Target: cysteine-rich CPCC domain-containing protein from Moraxellaceae (possibly a single domain of it).

Target sequence: MHNNMLHTCRICGYFDETIFPWGDDGKTPTFEICPCCNVEFGYEDIQISSIVKYREKWMNSEKFNSSEKYLKQLDNISSQYFM

Starting nanobody (VHH) sequence: EVQLVESGGGLVQPGGSLRLSCAASGFRFRLFYMSWVRQAPGKGLEWIGRIKLAGSTDYNPSLKSLVTISRDNSKNTLYLQMNSLRAEDTATYYCARIRRVNTTSPEELLLYLDYWGQGTTVTVSS

Here is the predicted structure of the unmutated complex.
């Protein structure tokens, strides 16, 4: 459970063992692009206000609304990033 | 402005079934975990279960075989299906919005209900 947070996008909940949005320590942004929602790790996913704003944009997108899997994927987001 | 309005309660015979509904308004329903709780006469609150955004559920182990929670995000409606009802299931049933938390402990989950309705009363008459 804890290790999965290190591999999870704060915006959309995308999980892949090969990504490290905030590094091995959860504190150092990698500046990679989320392959699901296109956020750049280390910019709009730092502060809660920016996270909420970007997620709203993601949830209004055609891609998000194309499948129920993206709604279910939001369950992967730690409560501290879901407001 | 957040409103949760339960309906569908009433008198039912032992062994019967009942489906409760909860109409939600004042918030973006599809973005919130929802829960059912109940309170039998003279007893404390009992957490029944919760449902996540896309329909995954967690239930109180003591009630798991008797209840099914579902939601229709397009209608902003939460449902509780109860089967094989017994006299001990007589209670007021409450629809509630629940905060995202990792615990599955029924007692702890009661602490994370932030809005709930007035309840609908179910009476199981032997």
């Amino acid at each position: 459970m804890h290790n999965n947070m290190l591999h999870t996008c704060r915006i959309c909940g995308y999980f892949d063992e090969t990504i490290f949005p905030w590094g091995d320590d959860g504190k150092t942004p990698t500046f990679e692009i989320c392959p699901c929602c296109n956020v750049e790790f280390g910019y709009e996913d730092i502060q809660i206000s920016s996270i909420v704003k970007y997620r709203e944009k993601w949830m209004n997108s055609e891609k998000f609304n194309s499948s129920e899997k993206y709604l279910k994927q939001l369950d992967n987001i730690s409560s501290q990033y879901f407001m | 402005e957040v409103q949760l309005v339960e309906s569908g309660g009433g008198l039912v015979q032992p062994g019967g079934s009942l489906r409760l509904s909860c109409a939600a308004s004042g918030f973006r329903f599809r973005l919130f975990y929802m829960s059912w709780v109940r309170q039998a006469p003279g007893k404390g609150l009992e957490w029944i279960g919760r449902i996540k955004l896309a329909g995954s559920t967690d239930y109180n182990p003591s009630l798991k075989s008797l209840v099914t929670i579902s939601r229709d995000n397009s209608k902003n409606t939460l449902y509780l299906q109860m089967n094989s009802l017994r006299a001990e299931d007589t209670a007021t049933y409450y629809c509630a919005r629940i905060r995202r938390v990792n615990t599955t402990s029924p007692e702890e989950l009661l602490l994370y209900l932030d809005y709930w309705g007035q309840g609908t009363t179910v009476t199981v008459s032997s």

All structures and binding effects described here were predicted by computation, and none was measured.

## Variant 1: Y33L/K52R

The binder changes Y33L/K52R were predicted to weaken binding greatly. In the starting design, Y33 in CDR1 hydrogen-bonded to target D75, and K52 in CDR2 rested against the same aspartate. Leucine cannot supply that hydrogen bond, while arginine keeps lysine's charge in a bulkier group. The variant could not be placed reliably on the target, so the cause remained uncertain. The starting design stayed as the parent sequence.

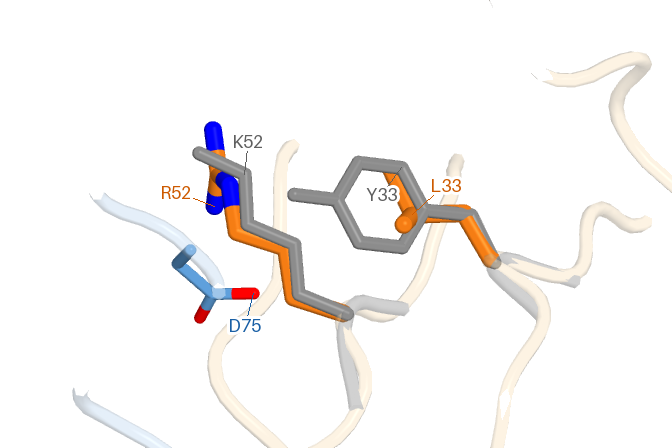
Y33L/K52R overlaid on the parent's pose near target D75, with old side chains in gray, new ones in orange and target residues in blue. Dashes in these pictures mark polar contacts in a single prediction; the text goes by what most predictions agree on, which may be fewer bonds.

## Variant 2: R28Y/R100I

For R28Y/R100I, the predicted effect was strongly negative, and the parent sequence was kept. Binder R28 in CDR1 had formed a salt bridge with target E56. R100 in CDR3 had hydrogen-bonded to the backbone of target L74 and I77 and leaned on F82. No dependable complex emerged, plausibly because tyrosine lacks the charge for a salt bridge and an isoleucine side chain cannot donate hydrogen bonds.

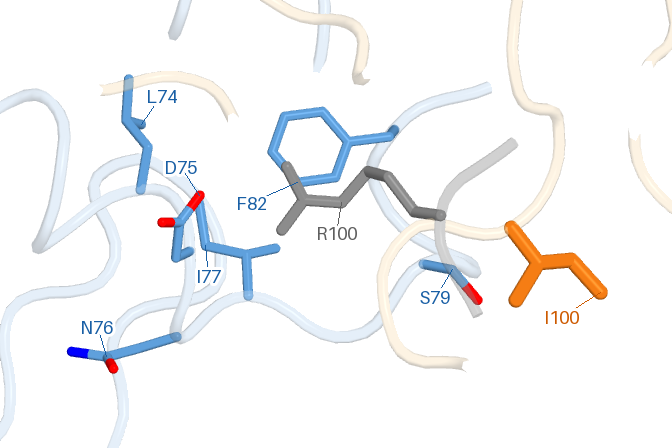
Binder change R100I beside target L74, D75, I77 and F82.

## Variant 3: Y33L/R100K

Y33L/R100K was far inferior by the score and was discarded. It removed the binder hydroxyl that bonded to target D75, along with the guanidinium group that reached the backbone of target L74 and I77. Lysine preserves the positive charge but lacks arginine's broad, flat array of donors. With no trustworthy pose, and with Y33L also present, the cost of that difference could not be judged.

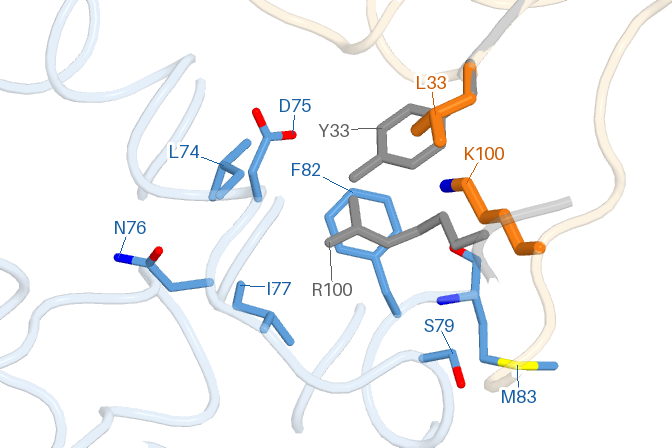
Y33L/R100K overlaid on the parent's pose, near target L74, D75, I77 and F82.

## Variant 4: A54S/V101S

A54S/V101S was predicted to strengthen binding. Binder A54 in CDR2 had simply rested against target K72. Serine kept that contact and added hydrogen bonds to target D75 through both its side chain and its backbone. In CDR3, V101 had made no consistent contact, and S101 only grazed target S79.

Elsewhere, the backbone of binder L53 gained a hydrogen bond to target D75, and binder R28 and R30 bonded to target N60 and N65, respectively. Binder R100 lost its bond to the target I77 backbone. A small hydroxyl donor suits a neighboring carboxylate, making A54S the likelier contributor, although neither change was tested alone. This variant became the parent sequence.

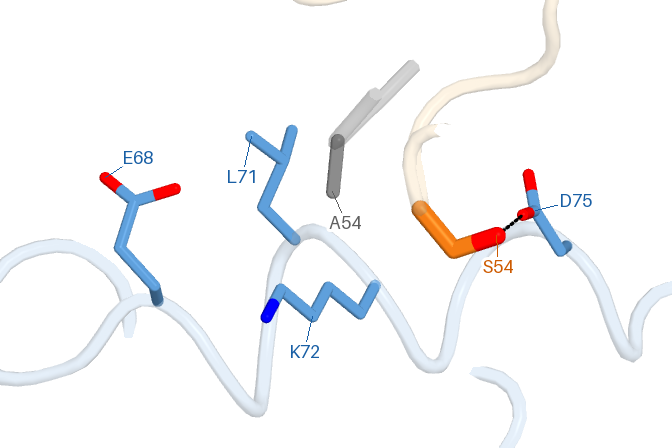
Binder change A54S among target E68, L71, K72 and D75.

## Variant 5: L31V/Y33N

The CDR1 pair L31V/Y33N was expected to hurt considerably and was not adopted. Binder L31 had made hydrophobic contact with target M59, while Y33 bonded to target D75. Valine is still nonpolar and asparagine can still donate hydrogen bonds, but both are shorter than the residues they replaced. They may have failed to reach their partners, though the modelled placement was too uncertain to show this.

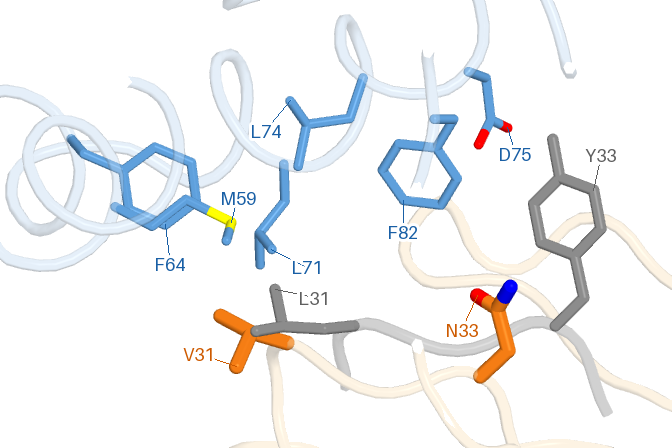
L31V/Y33N facing target residues that include M59, L71, L74 and D75.

## Variant 6: R28K/S101P

R28K/S101P was predicted to destabilize the complex, so the parent sequence stood. Binder R28 had engaged target E56 through a salt bridge and N60 through a hydrogen bond, whereas lysine held on to neither. P101 gave up serine's faint contact with target S79, and binder R100 recovered its bond to the target I77 backbone. The lost contacts suggested that position 28 needed arginine's reach and shape as well as its charge, although proline may also have constrained CDR3.

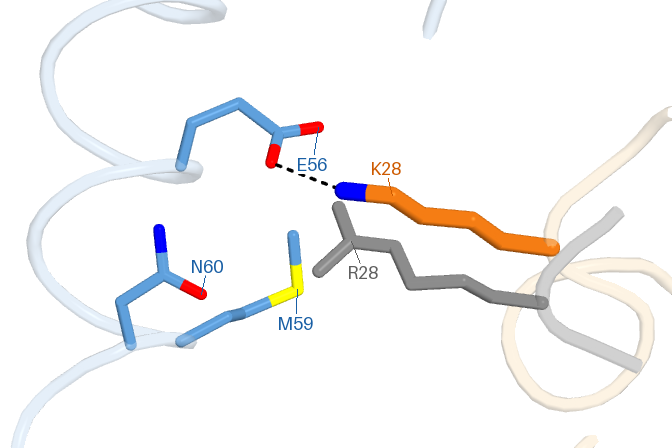
Binder change R28K near target E56, M59 and N60.

## Variant 7: R28H/S101Y

The predicted effect of R28H/S101Y was sharply negative, and neither change was kept. Histidine is shorter than arginine and mostly neutral, so it was probably a poor partner for target E56 and N60. Tyrosine added a large ring where binder S101 had just brushed target S79. No reliable binding geometry was available to distinguish these explanations.

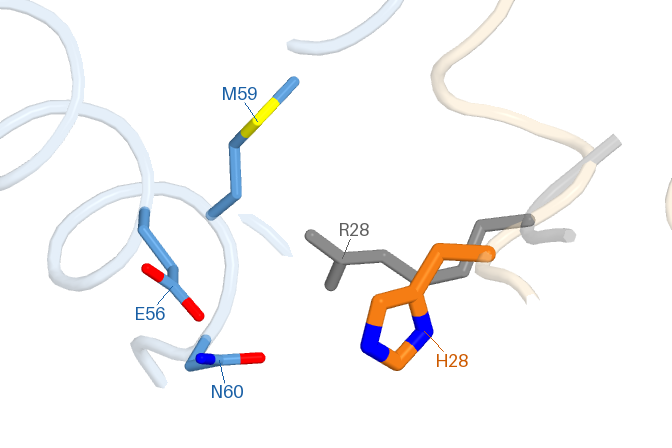
Binder change R28H with target E56, M59 and N60.

## Variant 8: R30L/N102D

R30L/N102D was superior by the score. Binder R30 in CDR1 had hydrogen-bonded to target N65, and leucine instead settled against target M59, F64 and L71, a nonpolar patch suited to its side chain. In CDR3, N102 had skimmed target S79, while D102 had no persistent partner in this model.

Binder R28 also gained packing against target M59 and a hydrogen bond to its backbone, and binder S54 reached target L71. Binder Y33 lost its bond to target D75. The added hydrophobic contact offered one explanation, but the contributions of the two changes were not separated. Both passed into the new parent sequence.

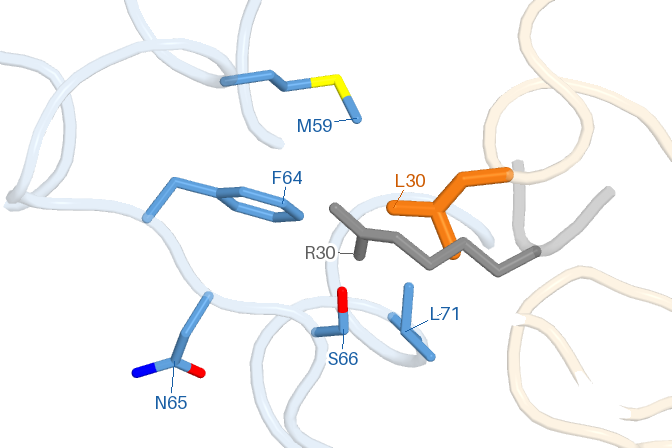
Binder change R30L beside target M59, F64, N65 and L71.

## Variant 9: L30I/S54D

L30I/S54D was predicted to destabilize the complex severely, leaving the parent sequence unchanged. Binder S54 had hydrogen-bonded to target D75, so aspartate replaced a donor with a negative charge next to another carboxylate. Repulsion was a reasonable suspicion. Isoleucine's different branching may also have spoiled the fit of L30 against target M59, F64 and L71. The variant yielded no credible pose in which to check either idea.

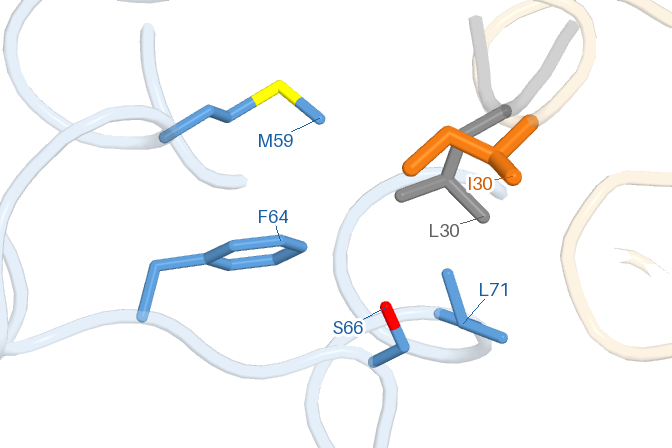
L30I overlaid on the parent's pose, with target M59, F64, S66 and L71.

## Variant 10: L31F/R100N

By the score, L31F/R100N was greatly inferior, and it was set aside. Binder L31 had touched target M59 and F82, but phenylalanine retained only M59. N100 still met target F82, yet lost arginine's hydrogen bonds to the L74 and I77 backbone and its packing against S79. Asparagine was probably too short to span that gap.

Neighboring contacts shifted too. Binder R28 let go of target M59, and binder L53 traded packing against target D75 for contact with F82.

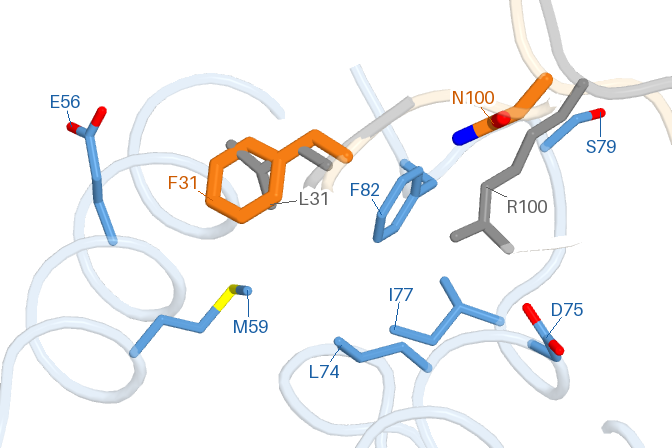
L31F/R100N with target M59, L74, I77, S79 and F82.

## Variant 11: L30F/Y33R

L30F/Y33R was expected to hurt badly and was not carried forward. Where binder L30 had fitted against target M59, F64 and L71, the larger phenylalanine reached only M59. Binder Y33 had been in marginal contact with target D75, and R33 formed a salt bridge with it.

Binder R28 exchanged its contacts with target M59 and N60 for a salt bridge to E56, while binder D102 gained hydrogen bonds to target S79. The new polar contacts did not rescue the variant, perhaps because the lost packing mattered more or because arginine fitted poorly at position 33.

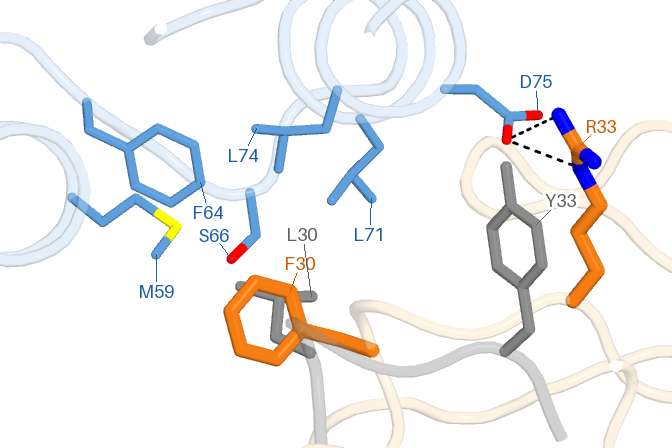
L30F/Y33R facing target M59, F64, L71 and D75.

## Variant 12: L30R/I98E

L30R/I98E was predicted to stabilize the complex. The restored binder R30 lay against target L71, giving up leucine's contacts with M59 and F64. Position 98 in CDR3 had no lasting contact with the target as either isoleucine or glutamate.

Binder R100 gained packing against target D75 and a hydrogen bond to its backbone. Binder R28 left target M59 and N60 and resumed its salt bridge with E56. Contacts at the changed positions did not explain the improvement, although an indirect effect on loop shape was possible. This variant became the parent sequence.

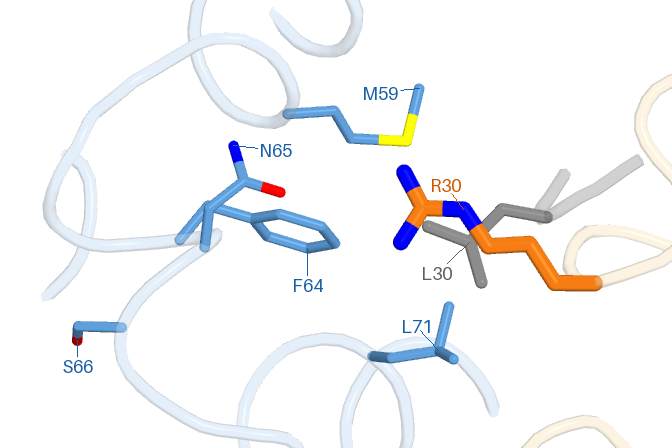
Binder change L30R near target M59, F64, N65 and L71.

## Variant 13: R100N/D102N

R100N/D102N had a large negative predicted effect and was dropped. In the parent sequence, binder R100 bonded to the backbone of target L74, D75 and I77 and lay against D75, S79 and F82. Binder D102 by now hydrogen-bonded to target S78 and S79, including the S79 backbone. Shortening one side chain and neutralizing the other probably undermined CDR3's hold on this stretch, and no convincing pose was found.

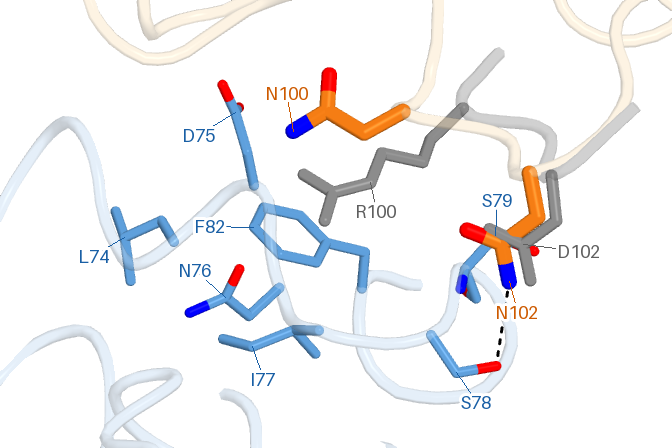
R100N/D102N along target L74, D75, I77, S78, S79 and F82.

## Variant 14: R28K/Y33V

With R28K/Y33V, binding was predicted to weaken substantially, so the parent sequence was retained. Lysine again failed to maintain the salt bridge from binder position 28 to target E56. Binder Y33 had regained its hydrogen bond to target D75 in the parent, whereas valine made no stable contact. Binder K52 and L53 also stopped packing against D75, suggesting that the disturbance extended into CDR2.

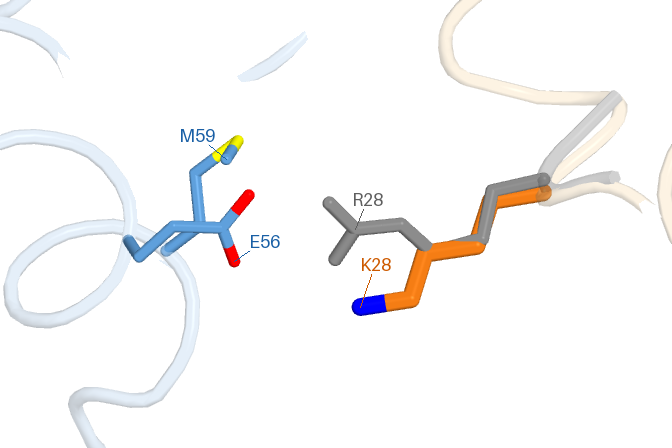
Binder change R28K beside target E56 and M59.

## Variant 15: L53I/S101R

The predicted effect of L53I/S101R was roughly neutral, and the parent sequence stayed in place. Binder L53 in CDR2 had rested against target L74 and D75. Isoleucine met L71 and F82 instead, while preserving the hydrogen bond from its own backbone to D75. R101, like serine, scarcely reached target S79, and binder R100 lost its packing there. The exchanged nonpolar contacts may have been comparable, with position 101 too peripheral to add much.

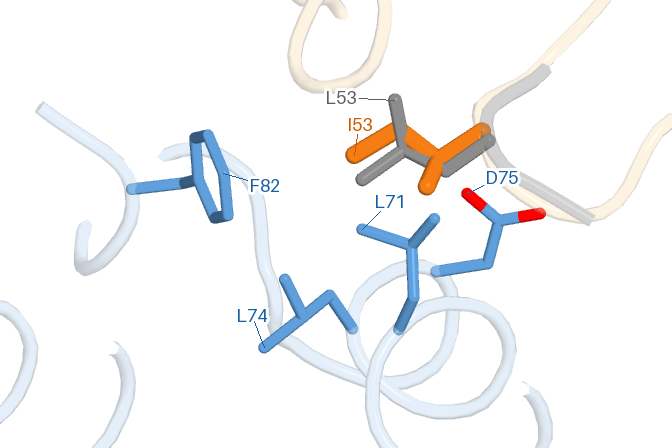
Binder change L53I among target L71, L74, D75 and F82.

## Variant 16: Y33R/R100Y

Y33R/R100Y was predicted to destabilize the complex greatly and was rejected. Binder Y33 had bonded to the target D75 side chain, and binder R100 to the backbone of target L74, D75 and I77. Arginine can pair with aspartate, as in variant 11, but tyrosine's hydroxyl was unlikely to reproduce the network at position 100. The variant's position on the target remained unresolved.

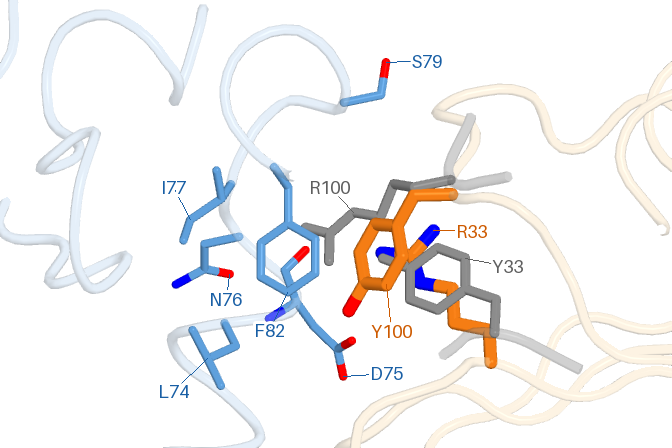
Y33R/R100Y near target L74, D75, I77, S79 and F82.

## Variant 17: L31S/Y33V

The changes L31S/Y33V were expected to hurt a great deal, and the parent sequence was kept. Serine put a small polar group where binder L31 had met the nonpolar target M59. Valine removed both the ring of binder Y33 and its hydroxyl bond to target D75. Either loss could have loosened CDR1, but the prediction gave no firm pose.

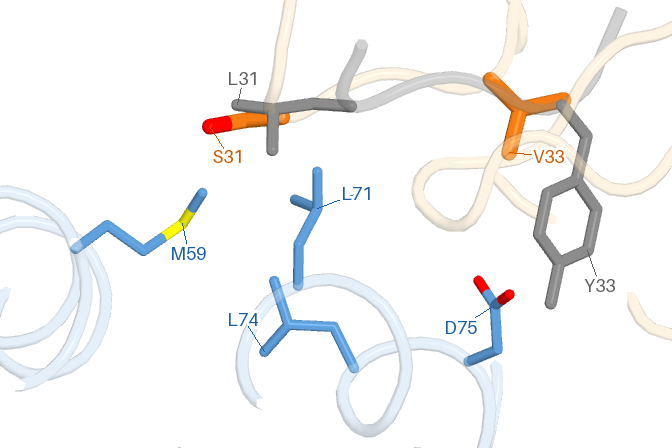
L31S/Y33V opposite target M59, L71, L74 and D75.

## Variant 18: L53F/D102E

L53F/D102E came out far inferior by the score and was not retained. Binder F53 kept leucine's contacts with target L74 and D75 and added L71. Binder E102 still bonded to target S78 and the S79 backbone and lay against both residues, but lost aspartate's bond to the S79 side chain. Binder R30 gained a bond to target N65, while binder K52 lost contact with target D75. These modest shifts did not readily explain so large a decline, though the bigger side chains may have strained the fit.

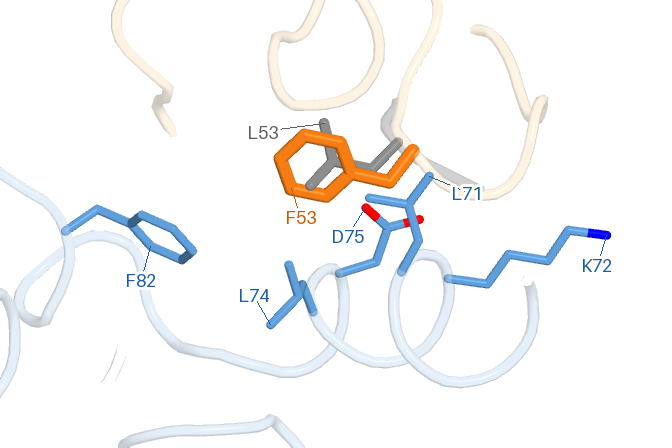
Binder change L53F with target L71, K72, L74, D75 and F82.

## Final design and target preferences

Variant 12 was the best design overall and was far superior to the start by the score. It carried A54S/I98E/V101S/N102D, with position 30 back at arginine, and its interface was predicted with confidence.

Final sequence: EVQLVESGGGLVQPGGSLRLSCAASGFRFRLFYMSWVRQAPGKGLEWIGRIKLSGSTDYNPSLKSLVTISRDNSKNTLYLQMNSLRAEDTATYYCARERRSDTTSPEELLLYLDYWGQGTTVTVSS

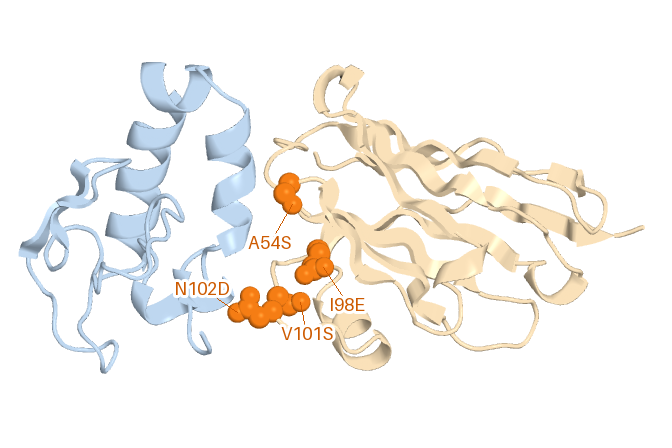
The whole final complex, with the target in pale blue, the binder in pale orange and side chains that differ from the start as orange spheres.

The predictions favored a binder that surrounded target D75 using all three CDRs. Binder Y33 and S54 supplied hydroxyl donors, K52 lay alongside, and L53 contributed a backbone hydrogen bond and aliphatic packing, for which isoleucine appeared acceptable. Arginine was preferred at binder position 100, where it bonded to the target backbone at L74, D75 and I77 and rested on F82. Nearby, the short carboxylate of binder D102 suited target S78 and S79.

In CDR1, the favored residues were arginine at 28 for target E56 and leucine at 31 for target M59. Binder position 30 accommodated arginine or leucine against target L71, while positions 98 and 101 made little or no direct contact.

Every variant that replaced binder R28, L31, Y33 or R100 was predicted to weaken binding, even when lysine preserved an arginine's charge. The predictions also disfavored variants with an acid at binder position 54, phenylalanine at 30 or 53, or glutamate at 102. Because changes were always made in pairs, these preferences for individual positions remained inferences.